# Mutations in a minibinder against a DUF1330 domain-containing protein

The target was a DUF1330 domain-containing protein from Pseudomonadota.

Target sequence: MAAWLVVTAHLKDREAFMSCGYAQAAADALISYGGTYVVRAPGGTVLEGEGKDGGSIVVSEWPDRAAALAFWNSPEYSSAKVLREGLADITVTLVGT

Starting binder sequence: MMEEVLREIREFLREFNAQWGAVVARQMAEQPGLTGSEARIAVAKTPQGKRMKAAFYRRFAELDRKYDEAEAASQ

Here is the predicted structure of the unmutated complex.
Amino acid sequence: MAAWLVVTAHLKDREAFMSCGYAQAAADALISYGGTYVVRAPGGTVLEGEGKDGGSIVVSEWPDRAAALAFWNSPEYSSAKVLREGLADITVTLVGT
Amino acid sequence: MMEEVLREIREFLREFNAQWGAVVARQMAEQPGLTGSEARIAVAKTPQGKRMKAAFYRRFAELDRKYDEAEAASQ
């Protein structure tokens, strides 16, 4: 079984986002909790639906849904999320079992 | 330029995932009974795992900067 966290991010302040420490803290927590980055692609083009071009897509793969949720709810990731507060518009979707 | 950076990102993820997977597989072979999930967590706490995570982030940040440069040049 496998699960995926699918992230779309639009940065409001790229320099602040890149310097706040979120990306490093999130990557460290993700890998430590058993996740694997399988897609990282900036510069998205919206082909249908509401949305803005230029979003970044990040997909991580997980052994199962419980592992993904353990990361998502972890103290480490929770602390990382605070660092990016207000710096990006982010949507995260969990799929799989 | 932009196409090249995106290819570098994809190649980097593929290479890291292969290297990390090999380390995890070795951990599972050394400790029969570990699930893949448990082995990944265990590897992440080792000195080797910590070094690999640090190298991953350094390259990740470098590629982000290269993408920004390529995007600015194409504007």
């Amino acid at each position: 079984m496998a699960a995926w966290l699918v992230v779309t991010a639009h940065l409001k302040d790229r320099e602040a986002f890149m310097s706040c420490g979120y990306a490093q803290a999130a990557a460290d927590a993700l890998i430590s909790y058993g996740g694997t980055y399988v897609v990282r692609a900036p510069g998205g083009t919206v082909l249908e639906g509401e949305g803005k071009d230029g979003g970044s897509i990040v997909v991580s793969e997980w052994p199962d849904r419980a592992a993904a949720l353990a990361f998502w709810n972890s103290p480490e990731y929770s602390s990382a999320k605070v660092l990016r507060e207000g710096l990006a518009d982010i949507t995260v979707t969990l799929v799989g079992t | 330029m932009m196409e090249e950076v995106l290819r570098e990102i994809r190649e980097f993820l593929r290479e890291f995932n292969a290297q990390w997977g090999a380390v995890v597989a070795r951990q599972m072979a050394e400790q029969p009974g570990l699930t893949g999930s448990e082995a990944r967590i265990a590897v992440a706490k080792t000195p080797q795992g910590k070094r690999m995570k640090a190298a991953f982030y350094r390259r990740f940040a470098e590629l982000d900067r290269k993408y920004d440069e390529a995007e600015a040049a194409s504007q």

All structures and binding effects were computed, and none was tested experimentally.

## Trial 1: L13Q

L13Q replaced a leucine in binder helix 1 that rested against target Val39. Predicted binding went down, and the starting design remained the current lead. The variant could not be placed reliably, perhaps because a polar amide suited this hydrophobic spot poorly.

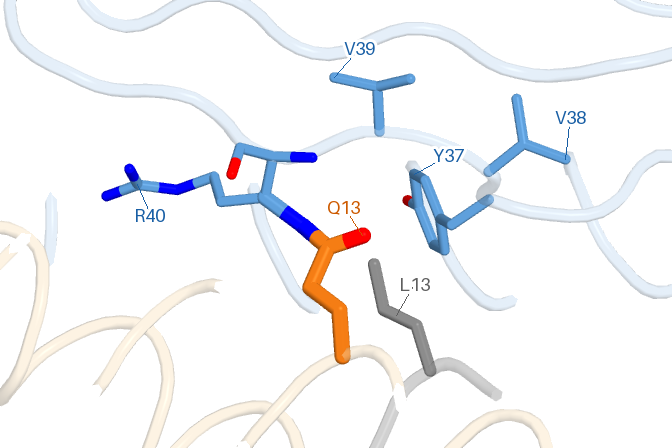
L13Q, with the old side chain gray, the new one orange, and target Tyr37 through Arg40 blue. In every panel, a dashed line is a polar contact in that particular model; the text follows the consensus of the predictions, so the two can differ.

## Trial 2: F60Y

F60Y added a hydroxyl to a helix 3 ring lying against target Arg40. The interaction was predicted to gain strength, and the mutation was kept. Tyr60 preserved the packing and added a hydrogen bond to that arginine, a plausible source of the gain.

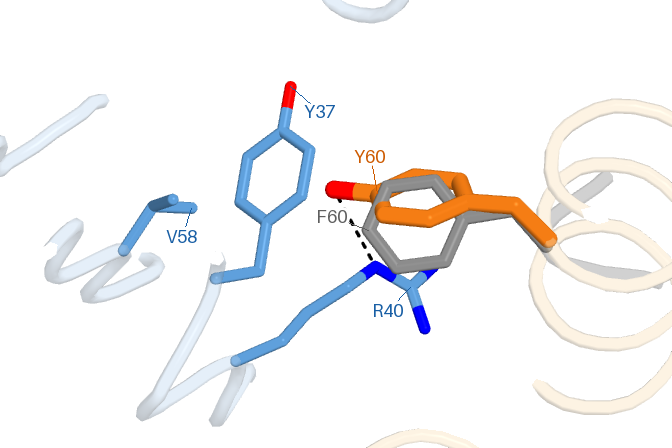
F60Y beside target Tyr37, Arg40 and Val58.

## Trial 3: Y57I

Y57I replaced a helix 3 tyrosine touching target Ala23 and Gln24. Modeled target engagement improved greatly, making this variant the current lead. Ile57 met target Gln24 and Asp28, suggesting that a compact side chain fitted this helix better. Other contacts shifted too: binder Ala61 reached target Gln24, and binder Asp68 reached target Met18, while binder Tyr60 lost its hydrogen bond.

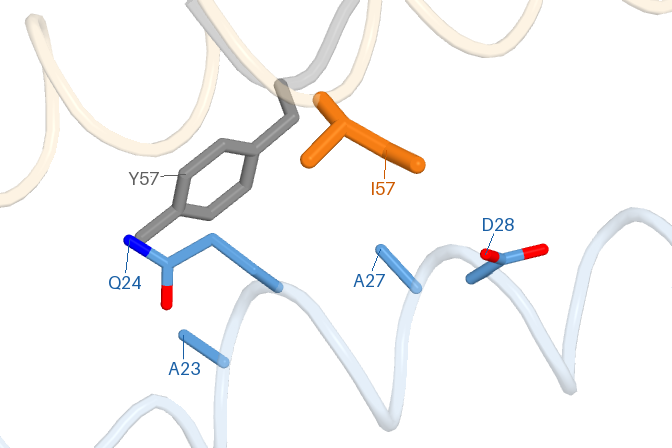
Y57I beside target Ala23, Gln24, Ala27 and Asp28.

## Trial 4: Y67W

Y67W enlarged a helix 3 ring resting on target Pro42. Predicted affinity was maintained, and the current lead stood. Trp67 covered target Pro42 and Gly43, and binder Tyr60 regained its hydrogen bond, but these additions apparently brought little net benefit.

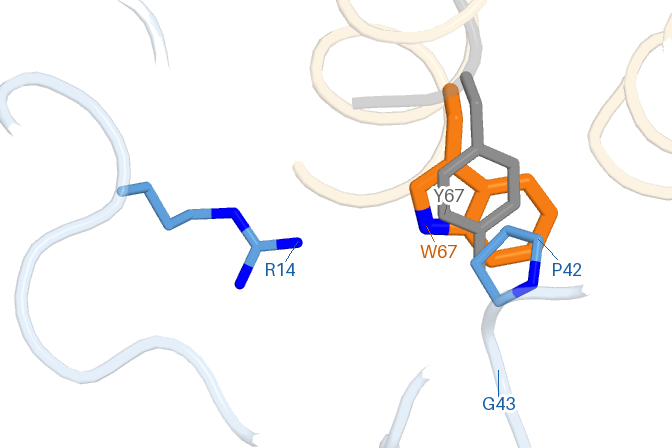
Y67W near target Arg14, Pro42 and Gly43.

## Trial 5: A44Y

A44Y replaced a helix 2 alanine touching target Ser32. Predicted binding fell sharply, so alanine stayed. No dependable binding arrangement emerged, possibly because a space suited to a methyl group could not hold a ring.

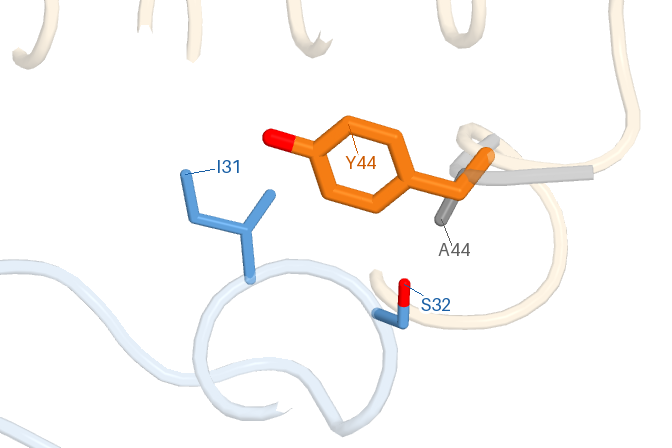
A44Y beside target Ile31 and Ser32.

## Trial 6: E15S and D68L

E15S changed a helix 1 glutamate with no stable target contact, while D68L replaced a helix 3 aspartate that formed a salt bridge with target Arg14 and touched Met18. The modeled interaction kept its strength, and neither mutation was adopted. Binder Ser15 remained unengaged, while Leu68 retained only the Met18 contact. Hydrophobic packing may have offset the lost bridge.

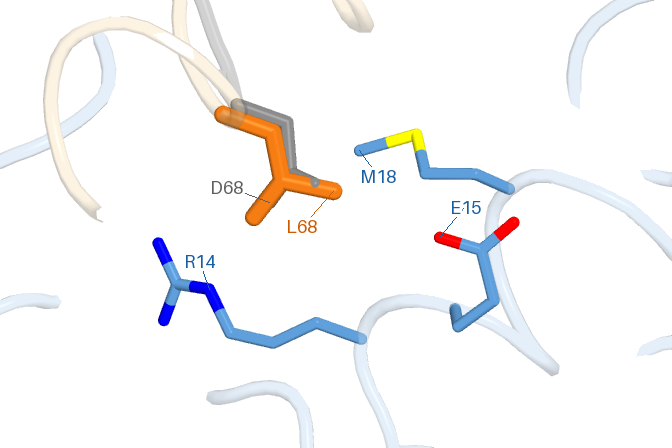
D68L near target Arg14, Glu15 and Met18.

## Trial 7: R40F

R40F replaced the binder's own Arg40, in helix 2, which lay against target Gly34 and Pro63. Computed engagement was greatly reduced, and arginine was retained. Phe40 touched only Gly34, suggesting that a rigid, nonpolar ring could not supply arginine's reach or polarity.

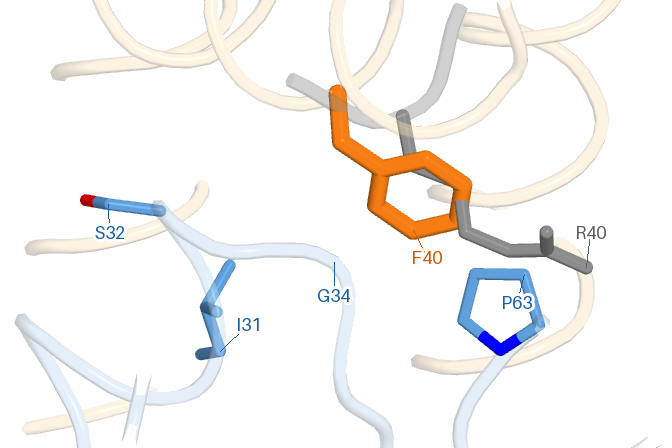
R40F near target Ile31, Ser32, Gly34 and Pro63.

## Trial 8: I41L

I41L exchanged a helix 2 isoleucine, seated against target Tyr33, for its isomer. Predicted affinity worsened greatly, and the mutation was dropped. Leu41 still met Tyr33, while binder Leu13 lost target Val39 and other contacts formed. These shifts did not clearly explain so large a loss.

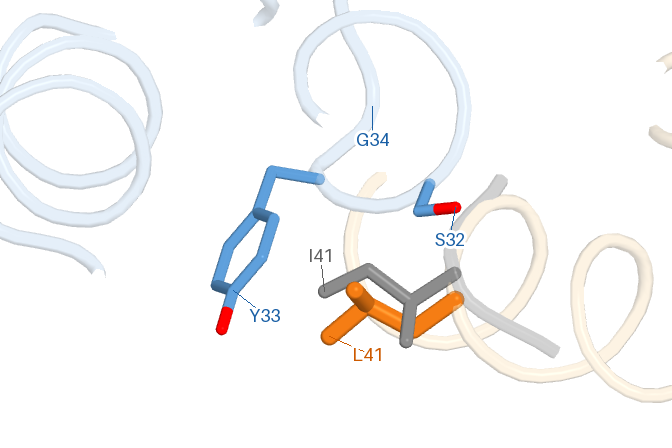
I41L beside target Ser32, Tyr33 and Gly34.

## Trial 9: D68M

D68M removed the helix 3 aspartate contacting target Arg14 and Met18. Predicted binding stayed put, as did the current lead. Met68 lay against both residues, so packing again seemed to compensate for the salt bridge.

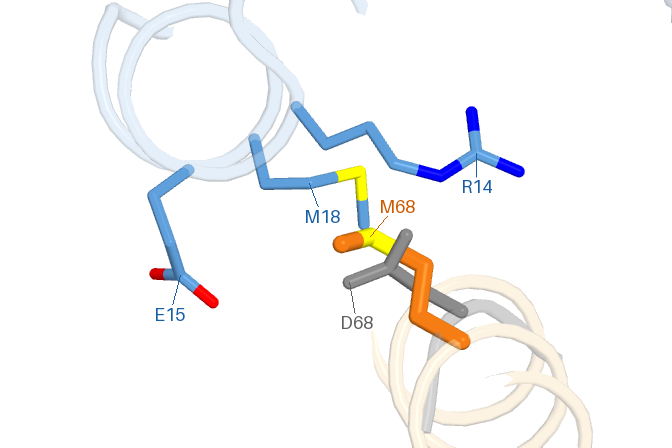
D68M near target Arg14, Glu15 and Met18.

## Trial 10: D64K

D64K reversed the charge of a helix 3 aspartate that paired with target Arg40 and touched Met18. The modeled interaction lost much of its strength, and aspartate stayed. The variant had no reliable placement, probably because lysine turned attraction to the arginine into repulsion.

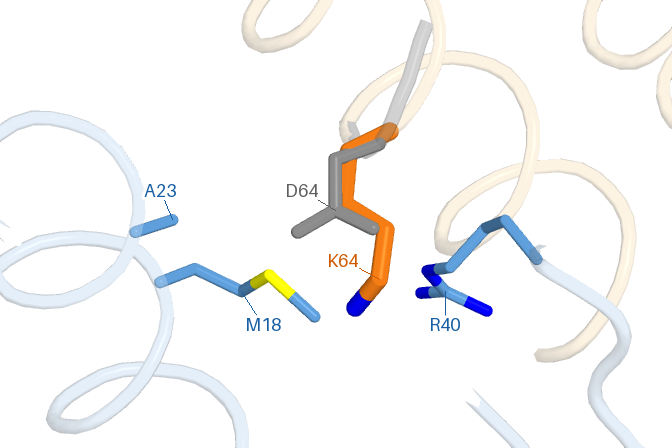
D64K, overlaid on the earlier design's pose, with target Met18, Ala23 and Arg40.

## Trial 11: G36E

G36E replaced a helix 2 glycine that made no lasting target contact. Predicted engagement improved, and the mutation was carried forward. Glu36 leaned on target Pro63, and binder Arg40 reached target Met1. Both the added packing and glutamate's greater helix propensity may have helped.

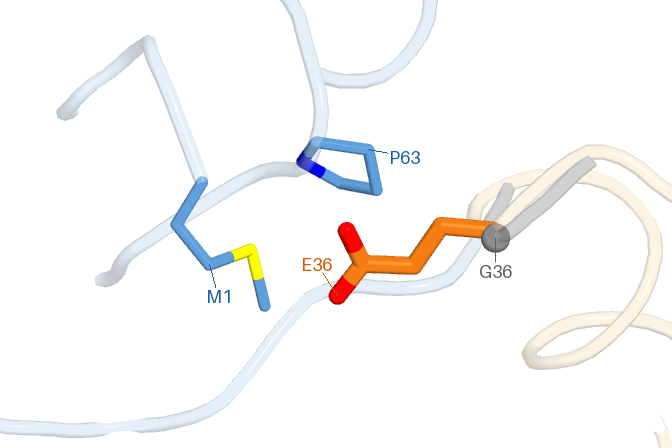
G36E near target Met1 and Pro63.

## Trial 12: L13V and D68N

L13V shortened the helix 1 leucine then touching target Tyr37 and Val39, while D68N neutralized the helix 3 partner of target Arg14. Computed affinity worsened greatly, and both were discarded. Val13 kept only Tyr37, and Asn68 traded the salt bridge for a hydrogen bond and packing. Binder Ile9 and Tyr60 also lost contacts. Since position 68 had tolerated uncharged residues, valine was the likelier cause, although neither mutation was tested alone.

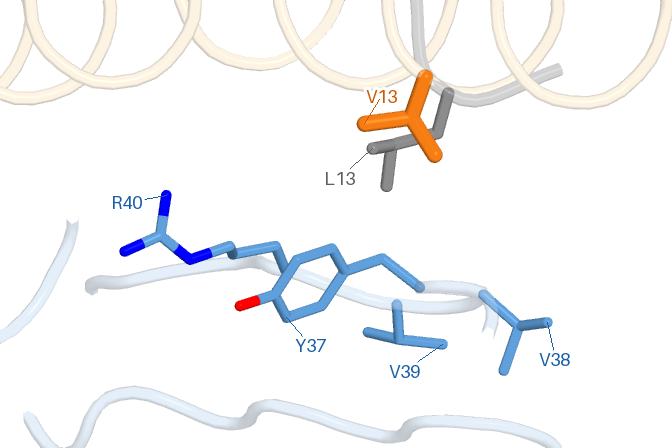
L13V beside target Tyr37 through Arg40.

## Trial 13: Y60M and D68E

In helix 3, Y60M replaced a ring touching target Tyr37 and Arg40, and D68E lengthened the acid paired with target Arg14. Predicted binding went up, and both joined the current lead. Met60 contacted target Ala23, Ala27 and Arg40, while Glu68 kept the bridge and reached target Met18. Flexibility and reach may both have mattered, but their contributions could not be separated.

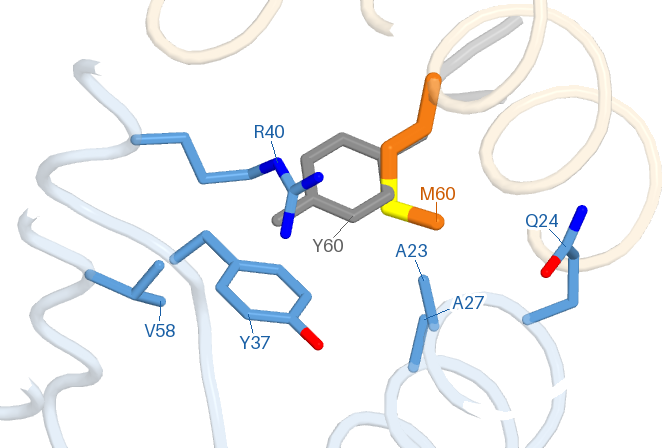
Y60M near target Ala23, Ala27, Tyr37 and Arg40.

## Trial 14: L6W

L6W enlarged a helix 1 residue resting on target Pro42. The interaction was predicted to keep its strength, so leucine stayed. Trp6 preserved the contact and hydrogen-bonded to the proline's backbone, a bond that may merely have replaced one with water.

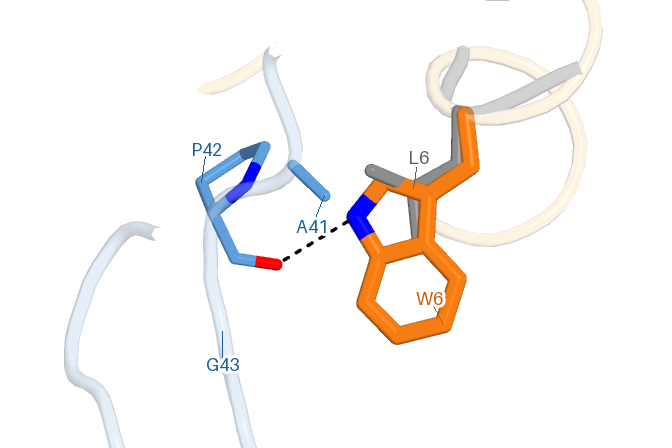
L6W beside target Ala41, Pro42 and Gly43.

## Trial 15: R65W

R65W replaced a helix 3 arginine that only grazed target Met18. Modeled engagement was comparable to that of the current lead, which was retained. Trp65 settled against Met18, but this contact was perhaps too peripheral to matter.

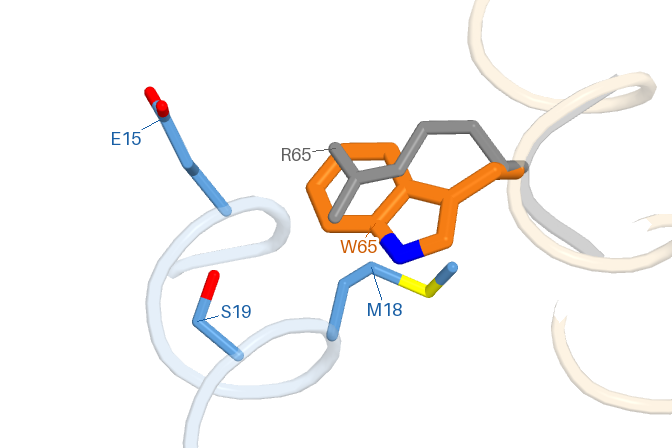
R65W near target Glu15, Met18 and Ser19.

## Trial 16: E68S

E68S replaced the helix 3 glutamate that bridged to target Arg14 and touched Met18. Predicted affinity dropped steeply, and glutamate stayed. Ser68 held neither partner, and binder Leu13, Ile57 and Met60 also lost contacts. Unlike leucine or methionine, serine was probably too small to make up for the missing charge through packing.

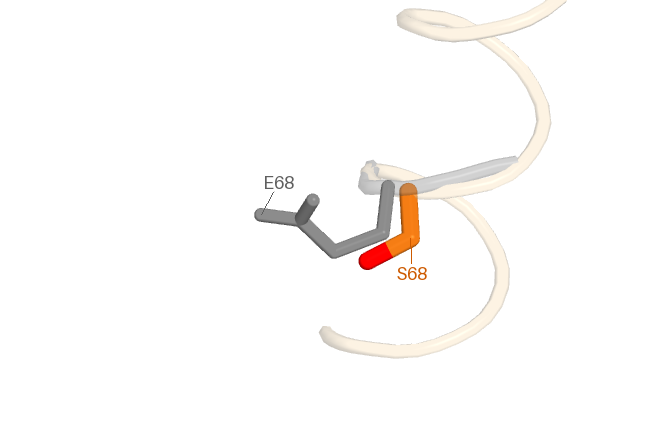
E68S, with the old binder overlaid on the new pose.

## Trial 17: A61T

A61T enlarged a helix 3 alanine that brushed target Gln24. Predicted binding went far down, and the mutation was rejected. Thr61 made no persistent target contact, while binder Leu13 lost target Arg40 and binder Ile57 lost target Ala27. The branched side chain may have disturbed the helix or its seating.

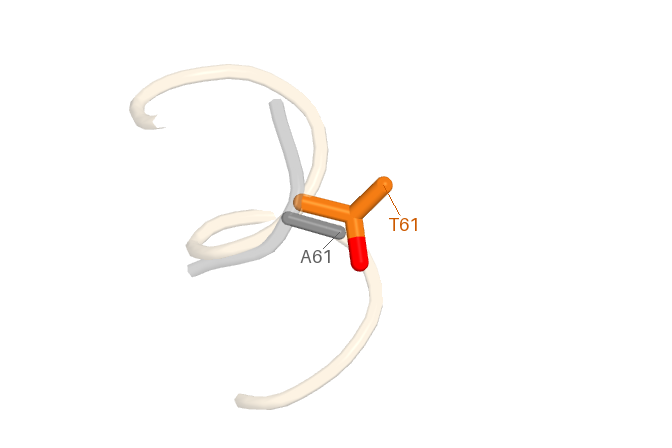
A61T, with the old binder overlaid on the new pose.

## Trial 18: M60W

M60W replaced the helix 3 methionine touching target Ala23, Ala27 and Arg40. The modeled interaction lost strength, so methionine remained. Trp60 exchanged Ala27 for target Tyr37 and made a backbone hydrogen bond to target Arg40, which binder Leu13 no longer touched. The bulky ring may have disrupted nearby packing.

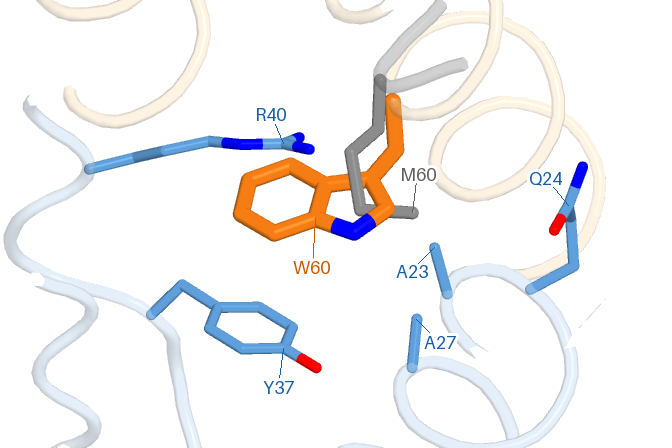
M60W near target Ala23, Ala27, Tyr37 and Arg40.

## The final design and what the predictions favored

The best design came from trial 13. It carried G36E, Y57I, F60M (by way of tyrosine) and D68E, and was predicted to bind far better than the start, with a confidently modeled interface.

Final binder sequence: MMEEVLREIREFLREFNAQWGAVVARQMAEQPGLTESEARIAVAKTPQGKRMKAAFIRRMAELDRKYEEAEAASQ

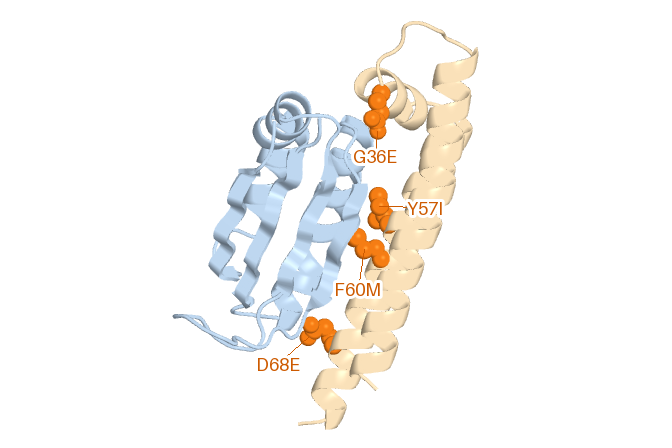
The final complex, with the target pale blue, the binder pale orange and the changed side chains as orange spheres.

The predictions favored a closely fitted hydrophobic center: binder Leu13 on the target strand from Tyr37 to Arg40, with compact Ile57 and flexible Met60 on the target helix around Ala27. Binder Phe16, Trp20 and Phe56 covered target Ile31, although they were never varied.

Acidic side chains suited the target's arginines, with binder Asp64 facing Arg40 and binder Glu68 facing Arg14. Sizable hydrophobic residues could also stand in for aspartate at position 68. Unvaried polar contacts joined binder Asn17 to the target's Tyr37 backbone, Lys53 to target Asp28 and Ser32, and Glu71 to target Arg14. In binder helix 2, the models preferred long, polar Glu36 and Arg40, branched Ile41 and small Ala44.

The predictions argued against a polar or probably a shorter residue at binder position 13, added bulk at 44 or 61, tryptophan at 60, a positive charge at 64 and serine at 68. Tryptophan at 6, 65 or 67 added contacts without improving predicted binding.